The target is a type II toxin-antitoxin system PemK/MazF family toxin from Bacteroidota, possibly a single domain of it.

Target sequence: MLIRPVVILAETSLDITTCFITTQVQWQESTDALLTPNIINGLKKPSLIRTSKIATLSKSLVKGVLGRLTVTEIANLDTKLKLLLQIS

Starting antibody Fv, numbered sequentially along each chain: VH: QVQLVQSGGEVKKPGASVKVSCKASGYNSTINIISWVRQAPGQGLEWMGWINREADYSKYAQKVQGRVSMTIDTHTSTANMELRSLRSDDTAVYYCAKRSTSDLPWIPEDAMAVWGQGTTVTVSS VL: DVVMTQSPLSLPVTLGQPASISCRSSQSLVDDDGDTRLSWFQQRPGQSPRRLIYKASNRDSGVPDRFSGSGSGTDFTLKISRVEAEDVGVYYCMQGATDPLTFGGGTKVEIK

Predicted complex (target, then binder):
Amino acid sequence: MLIRPVVILAETSLDITTCFITTQVQWQESTDALLTPNIINGLKKPSLIRTSKIATLSKSLVKGVLGRLTVTEIANLDTKLKLLLQIS
Amino acid sequence: QVQLVQSGGEVKKPGASVKVSCKASGYNSTINIISWVRQAPGQGLEWMGWINREADYSKYAQKVQGRVSMTIDTHTSTANMELRSLRSDDTAVYYCAKRSTSDLPWIPEDAMAVWGQGTTVTVSS
Amino acid sequence: DVVMTQSPLSLPVTLGQPASISCRSSQSLVDDDGDTRLSWFQQRPGQSPRRLIYKASNRDSGVPDRFSGSGSGTDFTLKISRVEAEDVGVYYCMQGATDPLTFGGGTKVEIK
């Protein structure tokens, strides 16, 4: 089983709602949020937050933390989520 | 409809370089990701690489690594592939391909939906 | 590298009859997102390749419904329910799950 980075969108007492992160930037979709590696997000390669791949996971599956999103990265993610979900 | 129009065929000597251009035109002509594929005479398809302009990231097939460069100029909607230090086994038709025929978020996208017409490159001494 | 093995290499068919092309990969084509990155292409004589099927079973817009893709994991099939004269050409499968992207060797479909 591969360990995969995710972005946490929401948290409840036992679960997290997440989007998968992939390094396969050749498959970038219009709803993906592009992440460039930086010290804050902890990524090593250009990556995509795959907003179309939302999953709710048990908190017990979390293996660690790579970093966090910057304010600009969060704003871009919000834009892509609005596009995906068709909300204003 | 997006169309990919490639530059004309070329004849080159071994050791030379070739630059194949690929211009997107028509509806939905914005390009971000272009793949390059070649086909030697009478042979199958061989992937050469892809470029993602927004990510500023490219991946090349090992066989051409070090000899190939891929770029996208967004102002002209033109992708370019340059292959250097040409050899006789680089003789092929070179294709560019674009992933998406739609920018609608609910329509899934995948590789090489739209292809250019091909550019014949002949390397002979 | 992922090896894509197509069979048959040559497929003579009778007009109006079904045709079936097999493609096997040396490893699973399910990517990190859970998508199966298998595509089918048609190359008519003298033309550029044309995508028929993406993600194993999804038919592109404008592709006749006589074409269908199926399979999962490592074994995939392209079917033509009723072959027409315009279906002559070489068919390629391609995997996009793992770089380098790799194609099958091709299946030449001819009318007998």

The complexes were modeled by computer, so every structure and binding outcome here is a prediction, not a measurement.

## Design 1

Heavy-chain Asn32Arg/Asp110Ser was expected to hurt binding relative to the starting design. Asn32 in CDR-H1 had grazed target Gln28, and Asp110 in CDR-H3 had grazed target Trp27. The variant could not be placed reliably on the target, leaving the cause unclear.

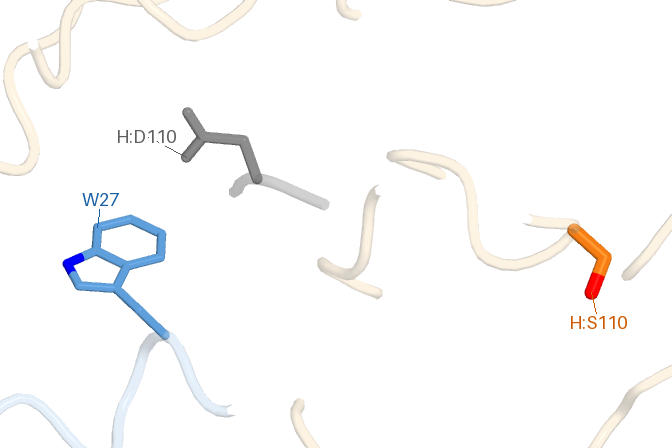
Heavy-chain Asp110Ser near target Trp27, overlaid on the starting pose, with the old side chain gray, the new one orange and target residues blue. Each close-up shows one of several predicted models, with close polar atoms joined by dashes; a bond that most other predictions lack is treated as absent in the text.

## Design 2

Light-chain Leu101Tyr left predicted binding about the same. The aromatic ring lay more fully against target Trp27 than leucine had, but this extra CDR-L3 contact brought no clear benefit. The starting design remained the current lead.

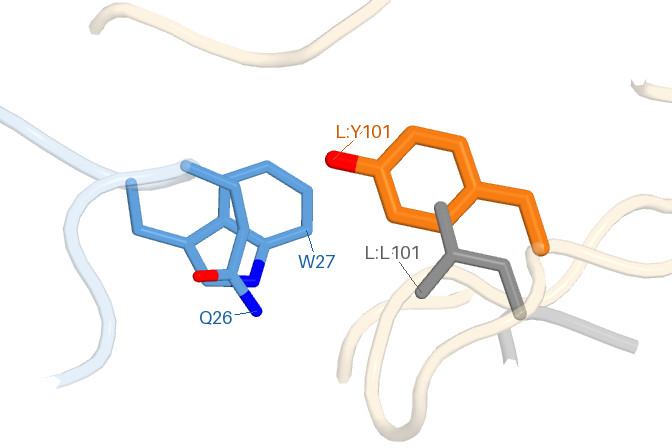
Light-chain Leu101Tyr with target Gln26 and Trp27.

## Design 3

With light-chain Asp31Tyr, predicted binding was weaker. Asp31 had no consistent target contact, and the variant's pose was uncertain. A bulky ring may have disturbed CDR-L1, whose nearby aspartates engaged basic target residues.

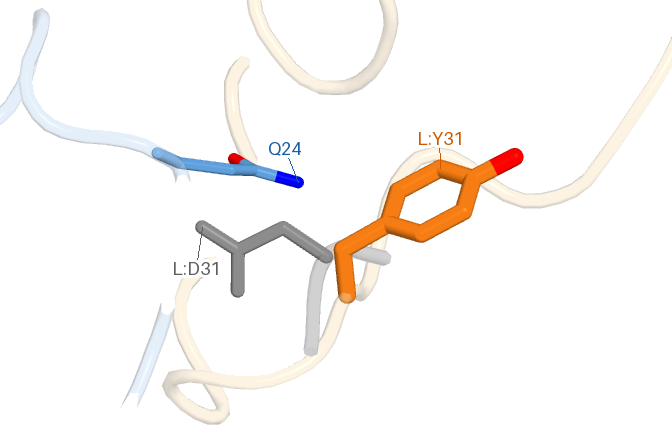
Light-chain Asp31Tyr near target Gln24.

## Design 4

Heavy-chain Ala55Pro/Asp110Trp was predicted to be severely damaging. Ala55 in CDR-H2 had nestled against target Val25 and Leu34, while Asp110 sat at the edge of target Trp27. No dependable pose emerged. Proline restricts the backbone and tryptophan needs room, so either could have upset the fit.

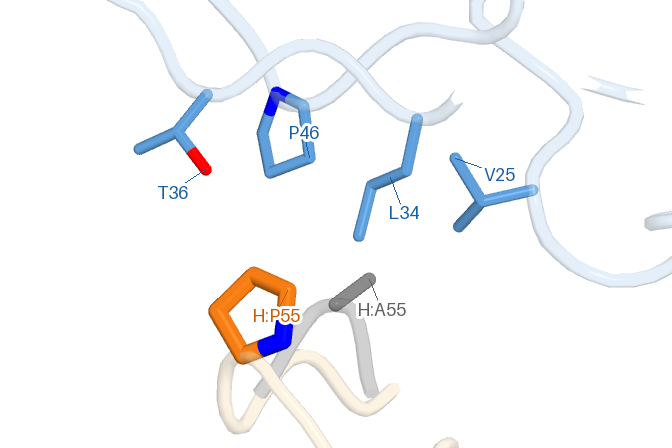
Heavy-chain Ala55Pro, overlaid on the starting pose, with target Val25, Leu34, Thr36 and Pro46.

## Design 5

Heavy-chain Tyr57Glu with light-chain Asp32Glu/Leu101Tyr was expected to help, and this design became the current lead. Glu57 preserved tyrosine's contacts with target Val25 and Pro46. The longer Glu32 kept its backbone hydrogen bond to target Arg4 and added a bond to target Thr22, while Tyr101 only brushed target Gln26 and Trp27.

Nearby, light-chain Asp33 gained a salt bridge to target Arg4, and light-chain Asp31 met target Trp27. A better-seated CDR-L1 may explain the gain, but no single swap could be credited.

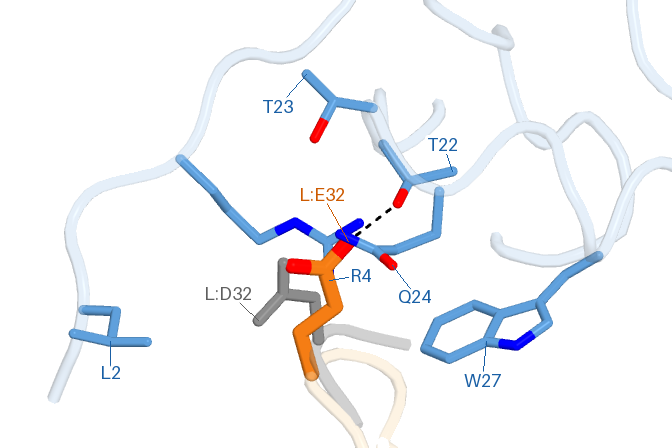
Light-chain Asp32Glu with target Leu2, Arg4, Thr22, Thr23, Gln24 and Trp27.

## Design 6

Predicted binding was stronger with heavy-chain Met112Arg, which was carried forward. Neither side chain consistently touched the target, so the effect was probably indirect, through the shape of CDR-H3.

Heavy-chain Arg99 gained a hydrogen bond to the backbone of target Gln26 and contact with target Trp27, and heavy-chain Thr101 bonded backbone to backbone with target Ser30. In exchange, heavy-chain Pro105 left target Leu83, and light-chain Asp33 no longer rested against target Lys53.

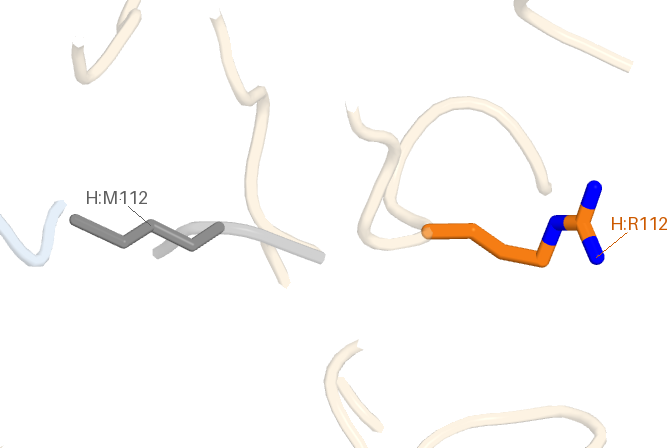
Heavy-chain Met112Arg, with the previous binder overlaid on the new pose and no target residue close enough to draw.

## Design 7

Heavy-chain Arg99Pro with light-chain Thr36Ile was predicted to be tolerated, without displacing the current lead. Proline gave up arginine's hydrogen bonds to the backbone of target Gln26, Trp27 and Gln28, while position 36 stayed out of contact. Light-chain Asp35 gained a salt bridge to target Arg50, although light-chain Lys55 also approached that positive charge. Arg99 seemed more dispensable than its bonds suggested.

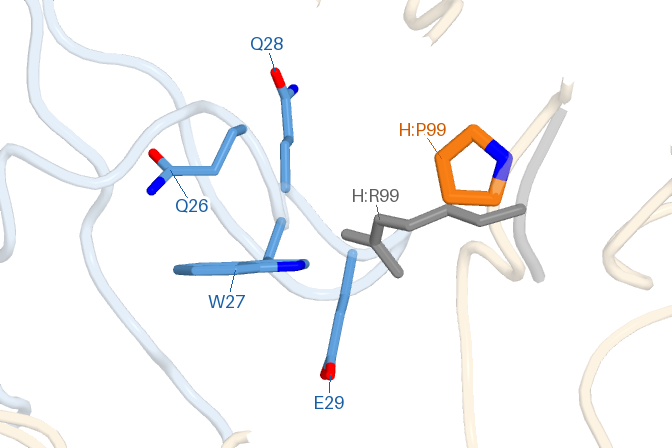
Heavy-chain Arg99Pro with target Gln26, Trp27, Gln28 and Glu29.

## Design 8

Heavy-chain Arg99His with light-chain Glu32Asp/Tyr101Leu made little difference to predicted binding, so the current lead stood. Histidine lay against target Trp27 without arginine's backbone bonds. Asp32 retained the hydrogen bonds to target Arg4 and Thr22, and Leu101 traded a bond to target Gln26 for contact with target Trp27. In this combination, neither earlier light-chain swap appeared essential.

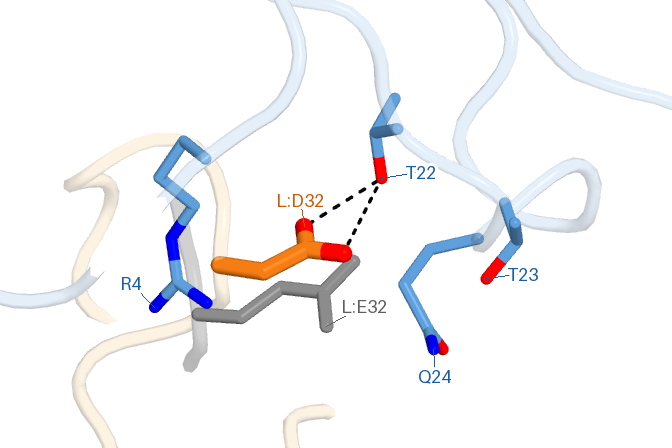
Light-chain Glu32Asp with target Arg4, Thr22, Thr23 and Gln24.

## Design 9

Heavy-chain Arg99Leu/Asp110Leu was predicted to be advantageous and became the current lead. Leu99 lost arginine's backbone bonds and only skimmed target Trp27. Leu110 lightly touched target Ser30, where aspartate had made no lasting contact.

The gain more likely came from rearranging CDR-H3. Heavy-chain Thr101 and the backbone of heavy-chain Asp103 now hydrogen-bonded to target Glu29, and Asp103 formed a salt bridge with target Arg50. These apparently outweighed the loss of Thr101's bond to target Ser30 and heavy-chain Trp106's contacts with target Leu83 and Gln86. The two swaps' contributions could not be separated.

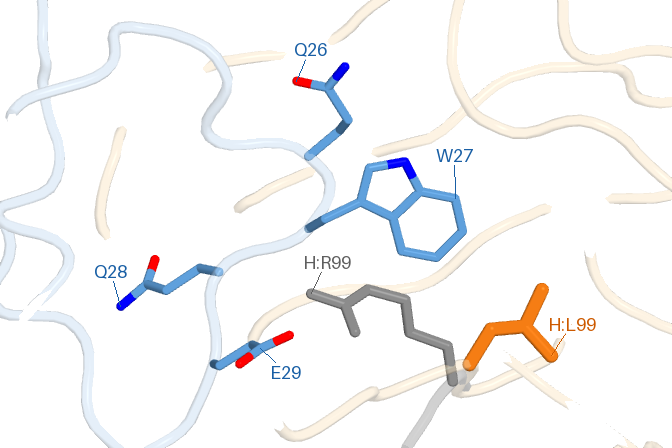
Heavy-chain Arg99Leu with target Gln26, Trp27, Gln28 and Glu29.

## Design 10

Combining heavy-chain Ala111Ser/Arg112Met with light-chain Val30Leu weakened predicted binding. None of these positions held a stable target contact before or after. Yet heavy-chain Asp103 lost its salt bridge to target Arg50, and light-chain Met94 left target Trp27, though light-chain Asp33 gained a bond to target Thr22. This fitted a supporting role for Arg112, without isolating it.

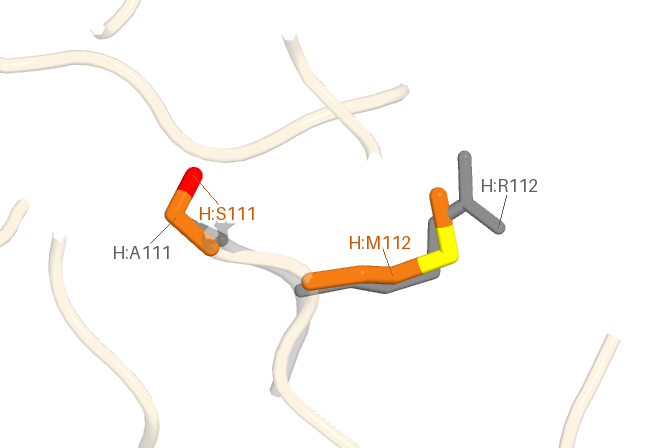
Heavy-chain Ala111Ser/Arg112Met, with no target residue close enough to draw.

## Design 11

Light-chain Gly96Ser was expected to hurt. Its backbone hydrogen bond to target Trp27 survived, but light-chain Met94 lost contact with that residue and light-chain Tyr101 lost its hydrogen bond to it. Even a small side chain may have crowded or reshaped this part of CDR-L3.

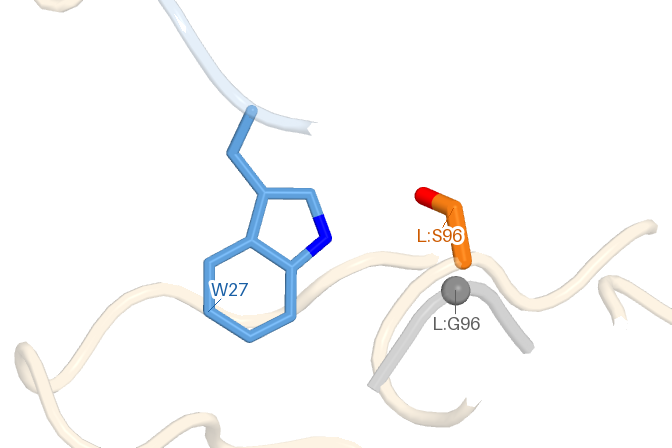
Light-chain Gly96Ser with target Trp27.

## Design 12

Predicted binding was far weaker for heavy-chain Asn32Leu/Glu54Ser with light-chain Asp33Trp. Leu32 grazed target Gln28 much as asparagine had, but Ser54 lost glutamate's hydrogen bond to it. Trp33 lay against target Phe20 and Thr22, sacrificing aspartate's salt bridges to target Arg4 and Arg50.

Heavy-chain Asp103 and light-chain Asp35 also lost their bridges to target Arg50. The aromatic contact probably could not repay so much lost charge pairing, although the heavy-chain swaps may have shared the blame.

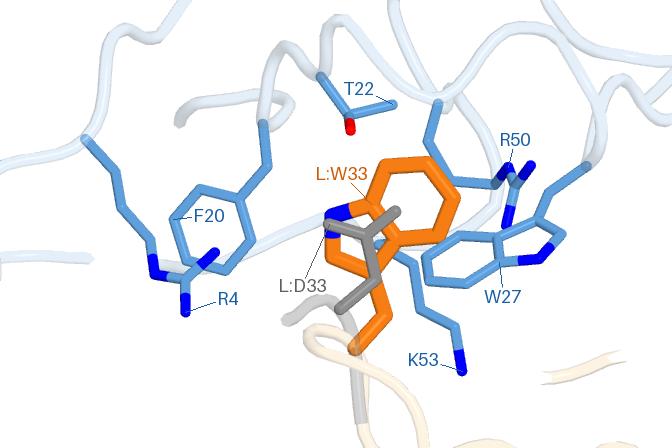
Light-chain Asp33Trp with target Arg4, Phe20, Thr22, Trp27, Arg50 and Lys53.

## Design 13

Heavy-chain Glu54Tyr with light-chain Gly96Ile was predicted to be highly damaging. Tyr54 leaned on target Leu34 instead of bonding to target Gln28, and heavy-chain Glu57 left target Val25 and Pro46. Heavy-chain Asp103 exchanged its bond to target Glu29 for bonds to target Thr31. Ile96 kept the backbone bond to target Trp27, but added bulk where even serine had been unfavorable. Either swap could have contributed.

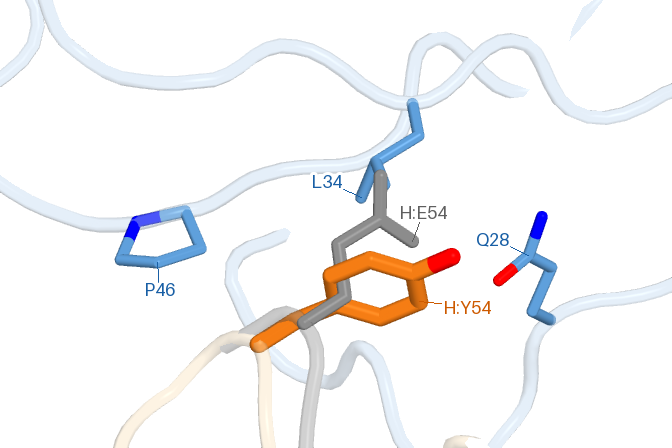
Heavy-chain Glu54Tyr with target Gln28, Leu34 and Pro46, the previous binder overlaid on the new pose.

## Design 14

Heavy-chain Ile33Leu/Leu104Glu was expected to hurt greatly. In CDR-H1, position 33 shifted from target Gln28 to Gln26. Glu104 abandoned leucine's hydrophobic contact with target Leu84 and hydrogen-bonded to target Ser30 and Thr31, close to the negative charge of target Glu29.

Heavy-chain Thr101 and Asp103 lost their bonds to target Glu29, and Asp103 its bridge to target Arg50. Repulsion may have displaced CDR-H3, and new CDR-L1 bonds to target Thr22 and Thr23 did not compensate.

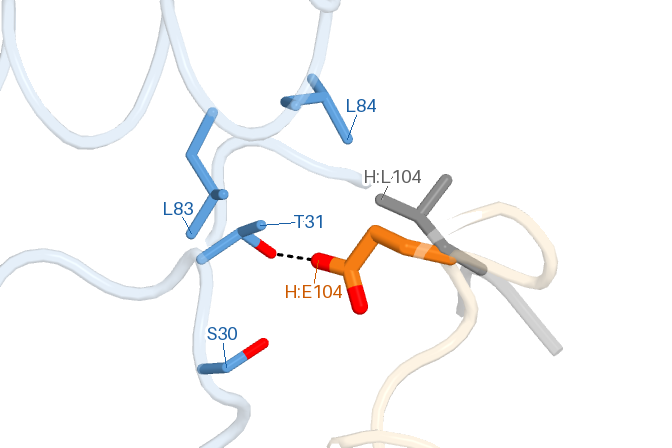
Heavy-chain Leu104Glu with target Ser30, Thr31, Leu83 and Leu84.

## Design 15

For heavy-chain Ile33Ser/Asn52Ile with light-chain Tyr101Val, predicted binding was weaker. Ser33 lost isoleucine's contact with target Gln28. Ile52 sat against target Val25 and Gln26 but could not reproduce asparagine's hydrogen bonds to the target's Val25 backbone and Gln28. Val101 still touched target Trp27, without tyrosine's hydrogen bonds.

These losses apparently outweighed a new bond from heavy-chain Trp50 to target Gln26 and a salt bridge from light-chain Arg37 to target Glu29.

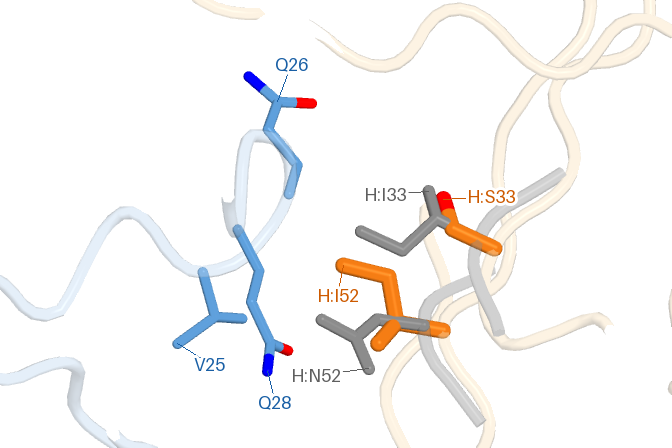
Heavy-chain Ile33Ser/Asn52Ile with target Val25, Gln26 and Gln28.

## Design 16

Heavy-chain Ile33Val/Glu54Arg/Leu110Ile was predicted to be damaging. Val33 met target Gln26 instead of Gln28, and Arg54 gave up the hydrogen bond to target Gln28, merely brushing target Leu34. Ile110 made fuller contact with target Ser30. A looser hold on target Gln28 was a plausible cause, shared with the other designs that altered heavy-chain position 33 or 54.

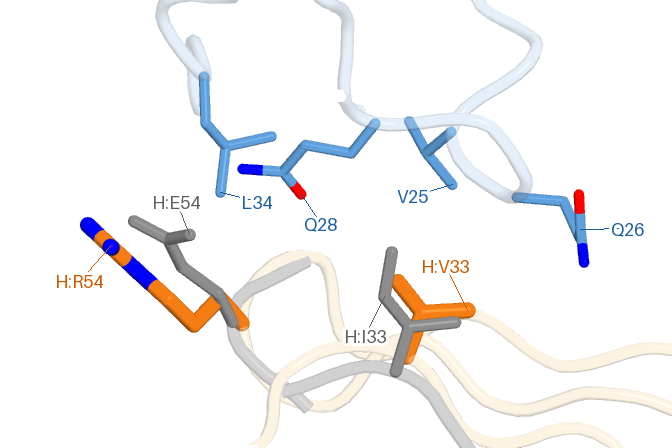
Heavy-chain Ile33Val/Glu54Arg with target Val25, Gln26, Gln28 and Leu34.

## Design 17

Light-chain Glu32Thr weakened predicted binding. Threonine kept the backbone bond to target Arg4 but lost the bond to target Thr22. Neighboring light-chain Asp33 also lost its salt bridge to target Arg4 and its contact with target Phe20. Since aspartate had been tolerated in Design 8, an acidic group probably mattered more here than side-chain length.

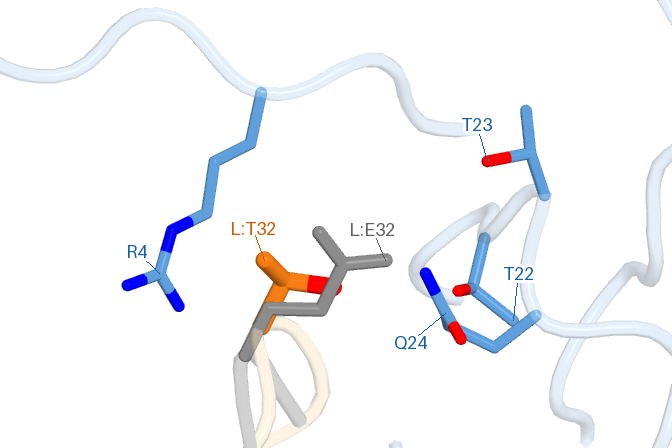
Light-chain Glu32Thr with target Arg4, Thr22, Thr23 and Gln24.

## The overall best design

Design 9 was the best, with a confidently modeled interface and far stronger predicted binding than the start. It carried heavy-chain Tyr57Glu/Arg99Leu/Asp110Leu/Met112Arg and light-chain Asp32Glu/Leu101Tyr.

Final sequence: VH: QVQLVQSGGEVKKPGASVKVSCKASGYNSTINIISWVRQAPGQGLEWMGWINREADESKYAQKVQGRVSMTIDTHTSTANMELRSLRSDDTAVYYCAKLSTSDLPWIPELARAVWGQGTTVTVSS VL: DVVMTQSPLSLPVTLGQPASISCRSSQSLVDEDGDTRLSWFQQRPGQSPRRLIYKASNRDSGVPDRFSGSGSGTDFTLKISRVEAEDVGVYYCMQGATDPYTFGGGTKVEIK

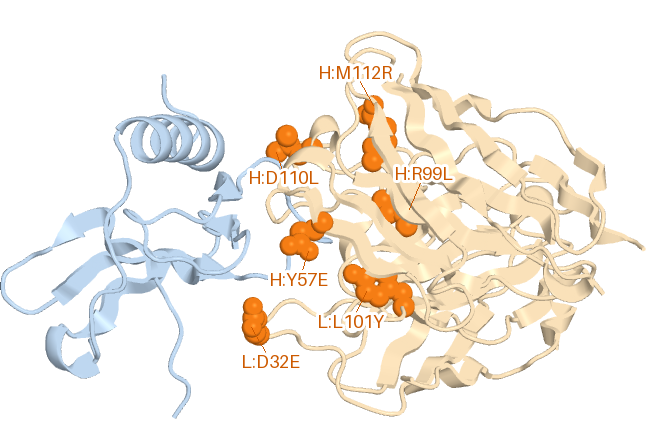
The whole final complex, with the target pale blue, the binder pale orange and side chains that differ from the start as orange spheres.

## What this target wants

The predictions favored a close hold on the target loop from Val25 to Glu29. Heavy-chain Trp50, Ala55 and Glu57 covered target Val25, while target Gln28 was held by nonpolar heavy-chain Ile33 and hydrogen-bonding heavy-chain Asn52 and Glu54. Target Trp27 was surrounded by light-chain Arg37, Met94, Gly96 and Tyr101. Position 96 did best as glycine, whereas 101 accepted tyrosine or leucine.

For the target's basic Arg4, Arg50 and Lys53, the predictions favored acidic partners at light-chain 33 and 35 and heavy-chain 103, supported by an acid at light-chain 32. In CDR-H3, they favored polar Thr101 beside target Glu29, hydrophobic Leu104 against target Leu84, and Arg112 with the Leu99/Leu110 pair, which probably shaped the loop.

The changes to avoid, by these predictions, were adding side chains at light-chain 96, putting a bulky ring at light-chain 31 and removing the CDR-L1 acids. Loosening the hold on target Gln28 and placing an acid at heavy-chain 104 also looked unfavorable, though those swaps were only tried in combinations.